The starting design is a 73-residue minibinder against a competence protein from Actinomycetes. Its first strand pairs with a target strand, while its first helix rests against that strand, a target helix and a proline-rich loop. All structures and binding effects described here are computed predictions, not experimental measurements.

Target sequence: MTAARDVAAGLLAALTERGWTVATAESLTGGQVAATLVDVPGASRSLRGGVVAYATDLKGSVLGVDADLLAAHGAVHPEVARQMAEGVRAVLGADVGLATTGVAGPDPQDGFSPGTVHVAVAGPAGTVVRSLELTGDRPAIRTATCAAVLREALHAVRSAHPGGGAGTPGPPDALELS

Starting design: RSADEMIYWIVNYFGVFIDIEEGKSGKIKIRITVPKEKFEKFKKTLESYKDLLKQFKNVKIYEKGDKVIIELS

Backbone model:
Amino acid sequence: MTAARDVAAGLLAALTERGWTVATAESLTGGQVAATLVDVPGASRSLRGGVVAYATDLKGSVLGVDADLLAAHGAVHPEVARQMAEGVRAVLGADVGLATTGVAGPDPQDGFSPGTVHVAVAGPAGTVVRSLELTGDRPAIRTATCAAVLREALHAVRSAHPGGGAGTPGPPDALELS
Amino acid sequence: RSADEMIYWIVNYFGVFIDIEEGKSGKIKIRITVPKEKFEKFKKTLESYKDLLKQFKNVKIYEKGDKVIIELS
């Protein structure tokens, strides 16, 4: 919680600096991502809101996740996470959409063990999905998933080009990578 | 960190999809899905980030429909 709170504060500061907004689409985390953001004073400058699409069908009906995808693969799938993040961006009119889906346990779901999670960050230019195999009990898995999506989002926002919409600039110097 | 910053720069510059699988041991597999028409430009850019590529022991590149899939593991 403390690590996730520090990341949330950094994310909201980075979003404010860019004039960007964020929305959350949560399944296994049950609203914890949004709550962690709300814990930071001033969150209302950037946080548009969130959707807890806990039931599988609500991922389709509320967030626009492809129904054939859900029927074929269920909710625990990286493409479902991607579509949840992109969907909540559109539905809530945010610059950034965050998504979490996976198995918190203690029972498996759709053949996936507890700790199988997918987090997604949809930004103006594109979307990154990170698939993780987490350890621990149900609260530990939910907490770690919340931290993971917030870390992914912070990195996405810090790395994004200001100005969106305009042509993407050429590659940055590779010095940060070497 | 630096690798993550490069990944997000690639997403922003090329508009590609990146799937990252992170196992319990910390092993990472990355799948990048690139439209065929962007692949040659993407390939030149990826070569300029060769230090990232050195983190990975295996590189697979193959076509799937109108896309090129690049898997790093």

Binder residues I18, I20 and E22 form backbone hydrogen bonds along target V129 and S131. On the binder helix, D4 makes a salt bridge with target R130, Y8 hydrogen-bonds to target E152, and W9 and Y13 lie against the loop around target P171.

Each variant is made from the incumbent, the best design so far, and compared with it. Mutations are always in the binder.

## Variant 1: D19H

Q: What does D19H do in the binder's pairing strand?

A: The variant ranks far higher and becomes the incumbent. Aspartate only grazes target P78 and V129, whereas histidine packs against both and hydrogen-bonds to target S131. Its ring probably suits a site that offers a nonpolar surface beside a polar partner.

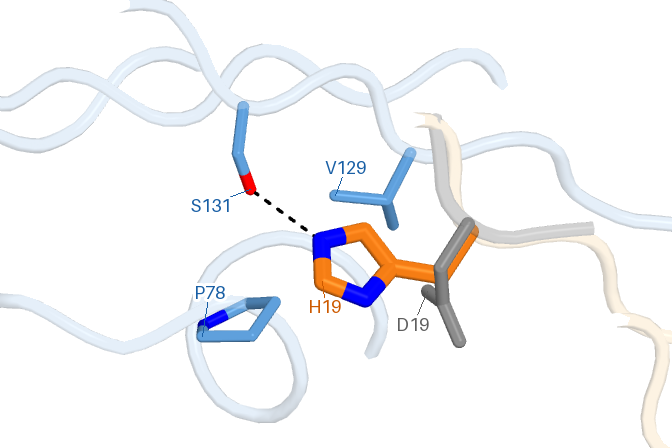
D19H beside target P78, V129 and S131, with the old side chain in gray, the new one in orange and target residues in blue. In every panel, a dashed line is a polar contact in that particular model; the description keeps to bonds found in a majority of the models.

## Variant 2: F17Y

Q: How does adding a hydroxyl through F17Y affect the design?

A: The ranking hardly moves, so F17 stays. Either ring, projecting from the pairing strand, lies against target R82, T127 and V129, and the hydroxyl finds no new partner.

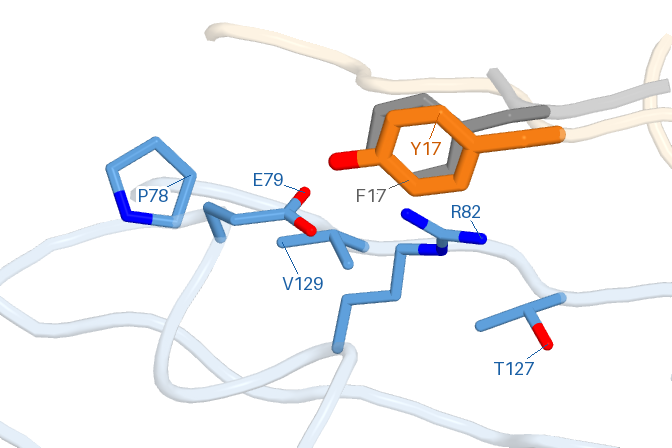
F17Y with target P78, E79, R82, T127 and V129.

## Variant 3: W9L/E22L

Q: What happens when W9L/E22L puts leucine in both helix and strand?

A: A much weaker binder is expected, and neither mutation is kept. In the incumbent, W9 covers target G170, P171 and P172, while E22 forms a salt bridge with target R130, pairs with the S131 backbone and touches L132. The variant cannot be placed reliably on the target. Losing the ring or the charge could matter, but their effects are not separated.

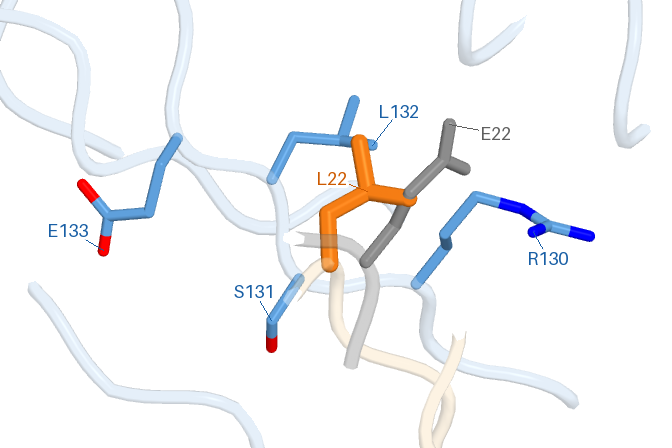
E22L, with the variant laid onto the earlier design's pose, beside target R130, S131, L132 and E133.

## Variant 4: D4E/W9A

Q: How does D4E/W9A, with both mutations in the first helix, compare?

A: It ranks higher, and both mutations carry forward. E4 keeps the salt bridge to target R130, though it approaches the like-charged E152. A9 touches only P172 of the target loop, while binder Y13 gains contact with P171 and P172. Removing the bulky tryptophan may let the loop settle against Y13, but neither mutation can be credited alone.

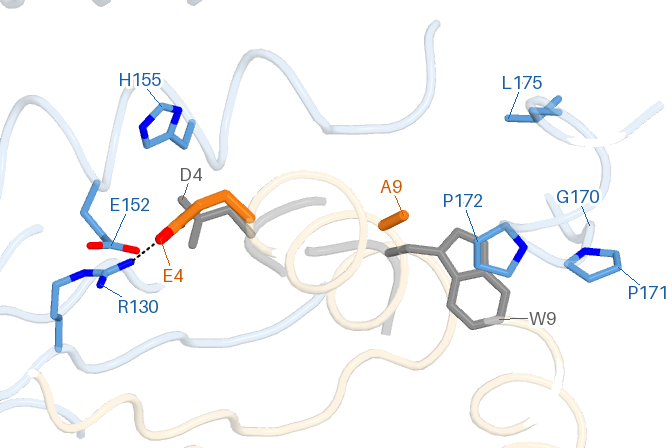
D4E/W9A with target R130, E152, H155, G170, P171 and P172.

## Variant 5: H19D

Q: What follows if H19D restores the original aspartate in this background?

A: The design ranks far lower, so H19 remains. Aspartate forms a salt bridge with target R82 but gives up the packing against P78 and V129 and the hydrogen bond to S131. The new charge pair apparently cannot replace the fit of the ring.

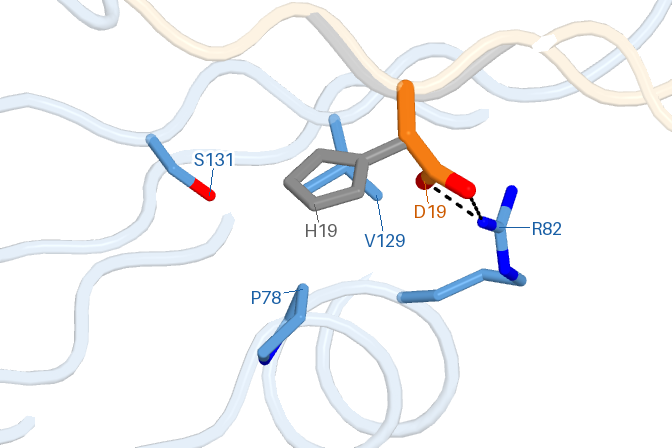
H19D among target P78, R82, V129 and S131.

## Variant 6: I20Q

Q: What is the effect of a polar amide in the pairing strand, I20Q?

A: This variant is expected to be a much weaker binder and is set aside. I20 packs against target V128 and R130 while its backbone bonds to V129 and S131. With glutamine, no dependable binding arrangement emerges. Isoleucine may support the pairing by favoring strand geometry and shielding those bonds from water.

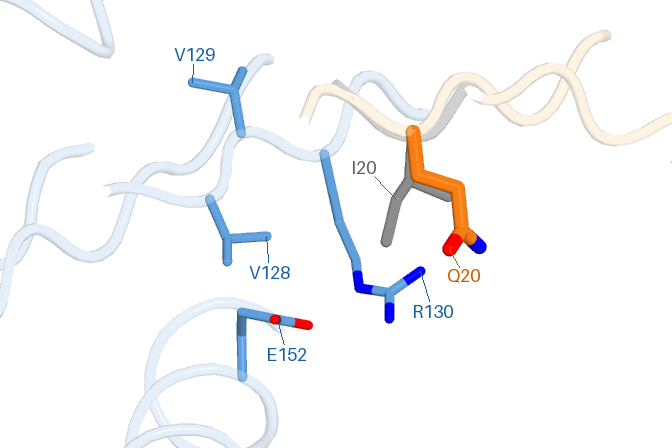
I20Q near target V128, V129, R130 and E152.

## Variant 7: E4Q

Q: Does removing a charge from the helix with E4Q change the ranking?

A: Not appreciably, and the incumbent keeps E4. Glutamine has no persistent target contact, so both the salt bridge to target R130 and the close approach to E152 disappear. Attraction and repulsion may roughly cancel here, or both may be minor.

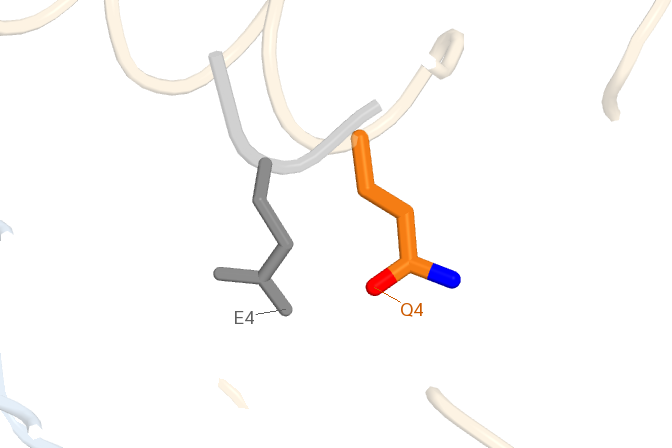
E4Q, with the old binder laid onto the new pose and no target residue near enough to draw.

## Variant 8: I20D/E22I

Q: How does I20D/E22I, exchanging acidic and nonpolar positions along the strand, fare?

A: It ranks far lower and is dropped. The incumbent meets target R130 with both I20 packing and an E22 salt bridge, and this variant replaces both side chains. Its placement is too uncertain to describe new contacts or assign the loss to one mutation.

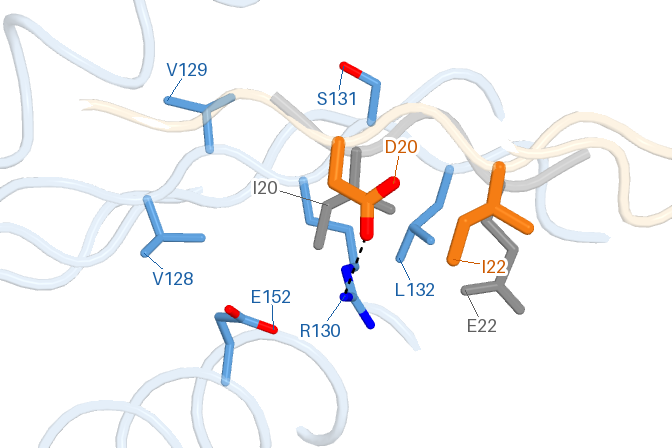
I20D/E22I with target V128, V129, R130, S131, L132 and E152.

## Variant 9: I20R

Q: What does the long, positive side chain of I20R do?

A: Much weaker binding is predicted, so I20 stays. The incumbent's strand pairing gives way to a complex with no trustworthy geometry. Arginine plausibly fits poorly where isoleucine lies against nonpolar target V128 and positively charged R130.

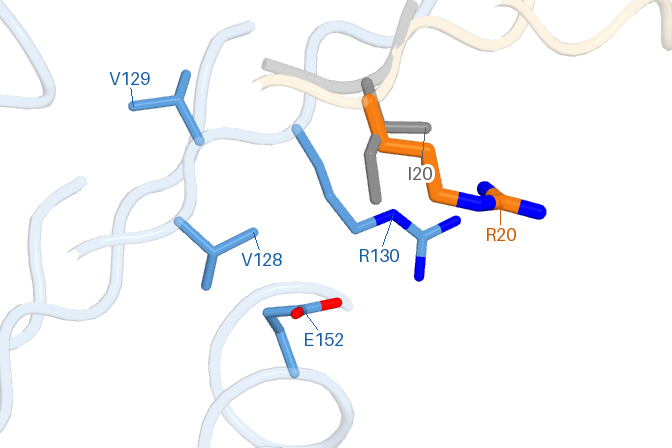
I20R beside target V128, V129, R130 and E152.

## Variant 10: I20D

Q: And what about I20D alone, with E22 left in place?

A: It too ranks far lower, leaving the incumbent unchanged. No reliable pose is found, so I20D is enough to cause a large loss without E22I. Although target R130 is nearby, a short, charged aspartate seems a poor substitute for isoleucine's packing and strand preference.

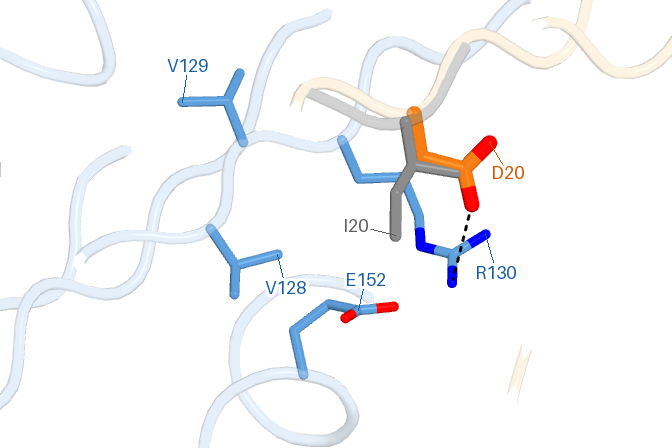
I20D with target V128, V129, R130 and E152.

## Variant 11: I18L

Q: Does moving a side-chain branch with I18L make a difference?

A: Yes, the variant is expected to be a stronger binder and becomes the incumbent. Leucine retains the backbone hydrogen bonds to target T127 and V129 and adds packing against V128. Branching farther from the backbone may help it reach that valine.

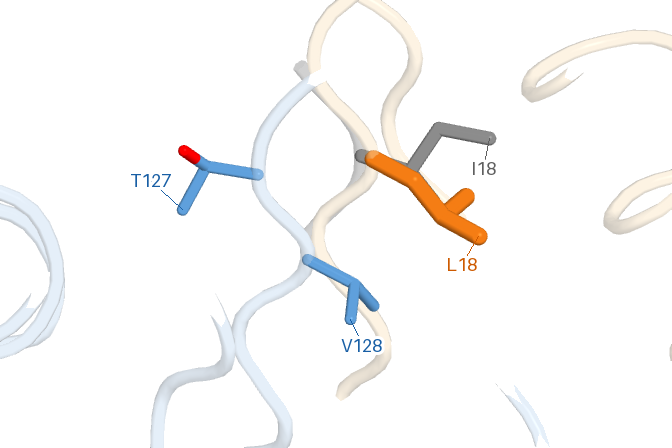
I18L next to target T127 and V128.

## Variant 12: H19N

Q: How does the amide of H19N compare with the histidine ring?

A: The variant ranks lower, and H19 is retained. Asparagine still touches target V129 and bonds to S131, and it adds a hydrogen bond to the V129 backbone, but it loses P78. Together with the aspartate results, this suggests that covering the proline matters.

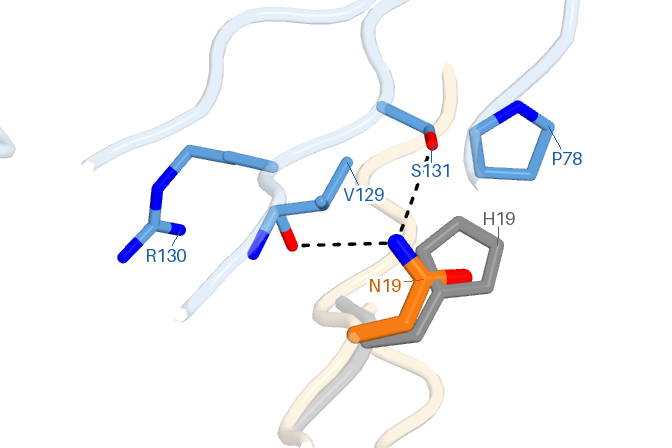
H19N with target P78, V129, R130 and S131.

## Variant 13: Y8T

Q: What happens when Y8T places a smaller hydroxyl-bearing residue on the helix?

A: A weaker binder is expected, so Y8 stays. Tyrosine spans target V128, E152, H155, A156 and S159 and hydrogen-bonds to E152. Threonine touches only H155 and appears too short to bridge the target's strand and helix.

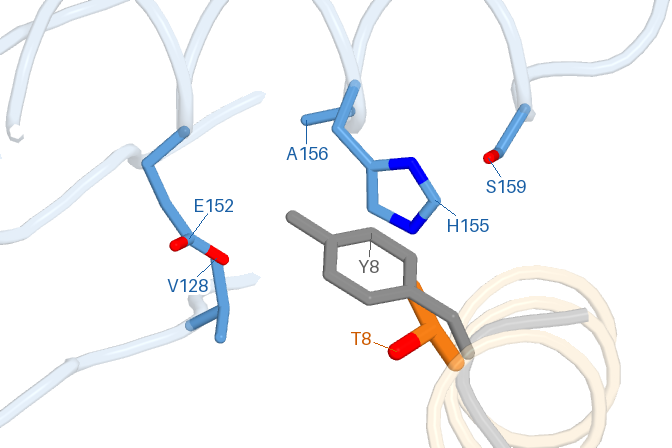
Y8T among target V128, E152, H155, A156 and S159.

## Variant 14: L18H

Q: How does the strand respond to the polar ring of L18H?

A: The design ranks about level with the incumbent, which keeps L18. Histidine preserves the backbone bonds to target T127 and V129 and the packing against V128. Reaching that valine may count for more than being strictly nonpolar.

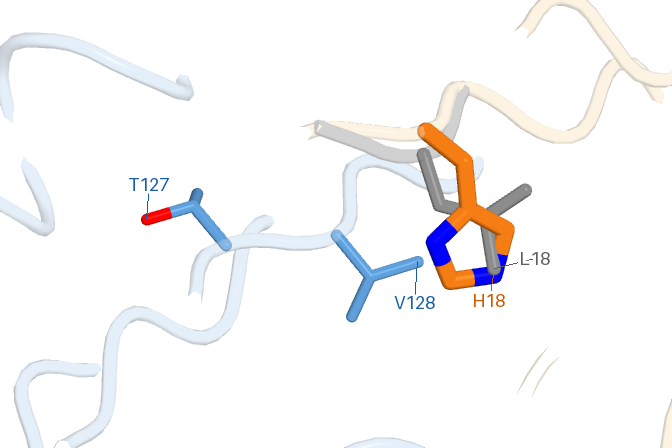
L18H next to target T127 and V128.

## Variant 15: T45W

Q: What does T45W do in the binder's second helix?

A: The variant ranks far lower and is not kept. Threonine only brushes target P171, whereas tryptophan packs against it, and binder V11 gains contact with target G126. These added contacts do not explain the loss.

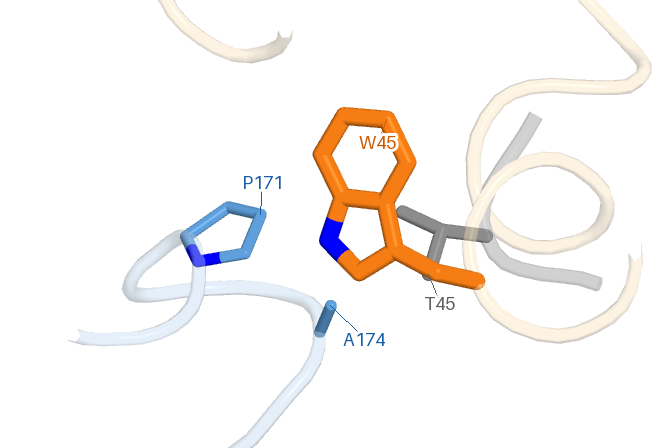
T45W near target P171 and A174.

## Variant 16: Y13V/K24R

Q: Where does Y13V/K24R, changing the first helix and a loop, rank?

A: It ranks lower, and neither mutation carries forward. Y13 lies along target T168 through P172 and hydrogen-bonds to the P169 backbone, while valine reaches only P171. At binder position 24, contact shifts from target E133 to T135. Reduced loop coverage is a plausible cause, but neither mutation is tested alone.

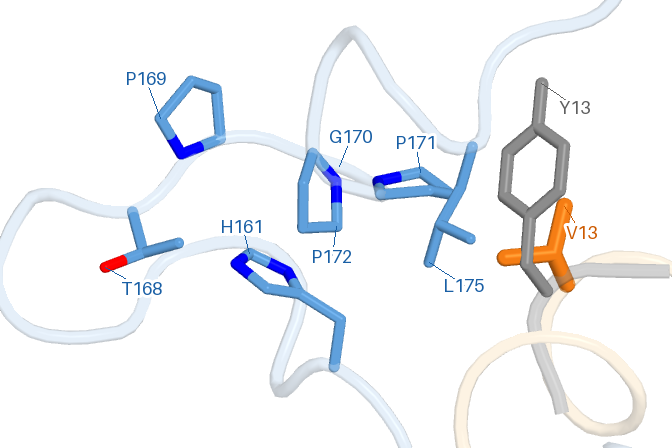
Y13V with target H161, T168, P169, G170, P171, P172 and L175.

## Variant 17: I20R with L18

Q: How does I20R fare now that its neighbor is leucine?

A: It is again expected to be a much weaker binder, and I20 stays. This time the modelled complex keeps the backbone bonds to target V129 and S131 and the packing against R130, but it brings the two arginines' positive charges together. Binder Y8 also loses target A156, and binder E22 loses target L132. Repulsion may contribute, though the glutamine and aspartate results point to a broader need for a nonpolar side chain.

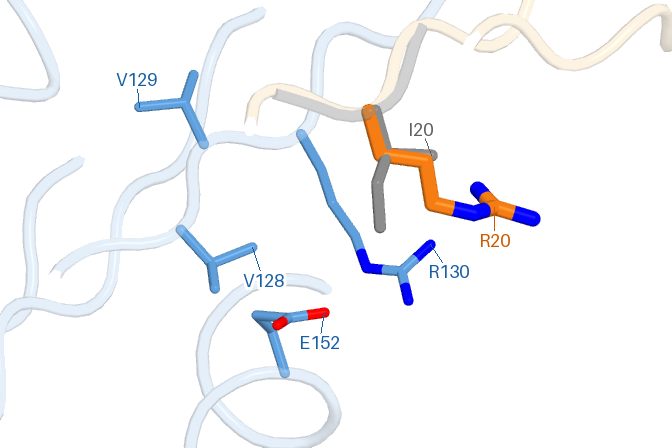
I20R alongside target V128, V129, R130 and E152.

## The overall best design

The final incumbent is variant 11, which carries D4E/W9A/I18L/D19H. It ranks far higher than the starting design, and its interface is predicted with confidence.

Final design: RSAEEMIYAIVNYFGVFLHIEEGKSGKIKIRITVPKEKFEKFKKTLESYKDLLKQFKNVKIYEKGDKVIIELS

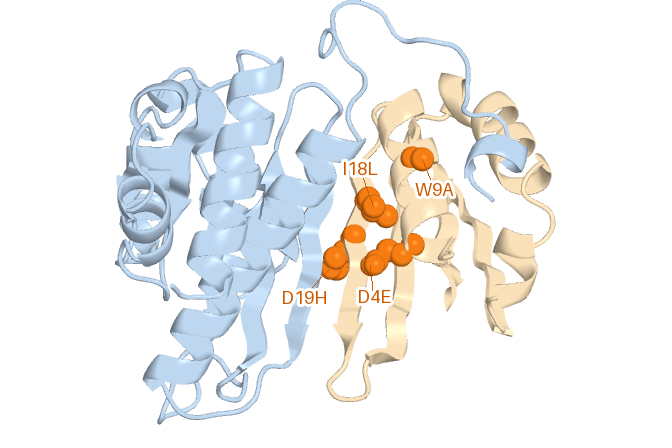
The whole final complex, with the target in pale blue, the binder in pale orange and side chains that differ from the start as orange spheres.

## What this target wants

The predictions favor a binder strand paired with target T127, V129 and S131. Binder position 18 does best with a side chain that reaches target V128, either leucine or histidine. Position 19 favors histidine, which combines packing against target P78 and V129 with a hydrogen bond to S131. Position 20 favors isoleucine over every polar or charged replacement tried, while position 17 accepts phenylalanine or tyrosine. Glutamate at 22 complements target R130, although its contribution is never isolated.

On the binder helix, the predictions favor tyrosine at 8 to span the target's strand and helix, and probably tyrosine at 13 to cover its proline-rich loop. Position 4 accepts glutamate or glutamine, and alanine suffices at 9 alongside either. The changes to avoid are glutamine or a charge at 20, aspartate or asparagine at 19, a short side chain at 8, and tryptophan at 45.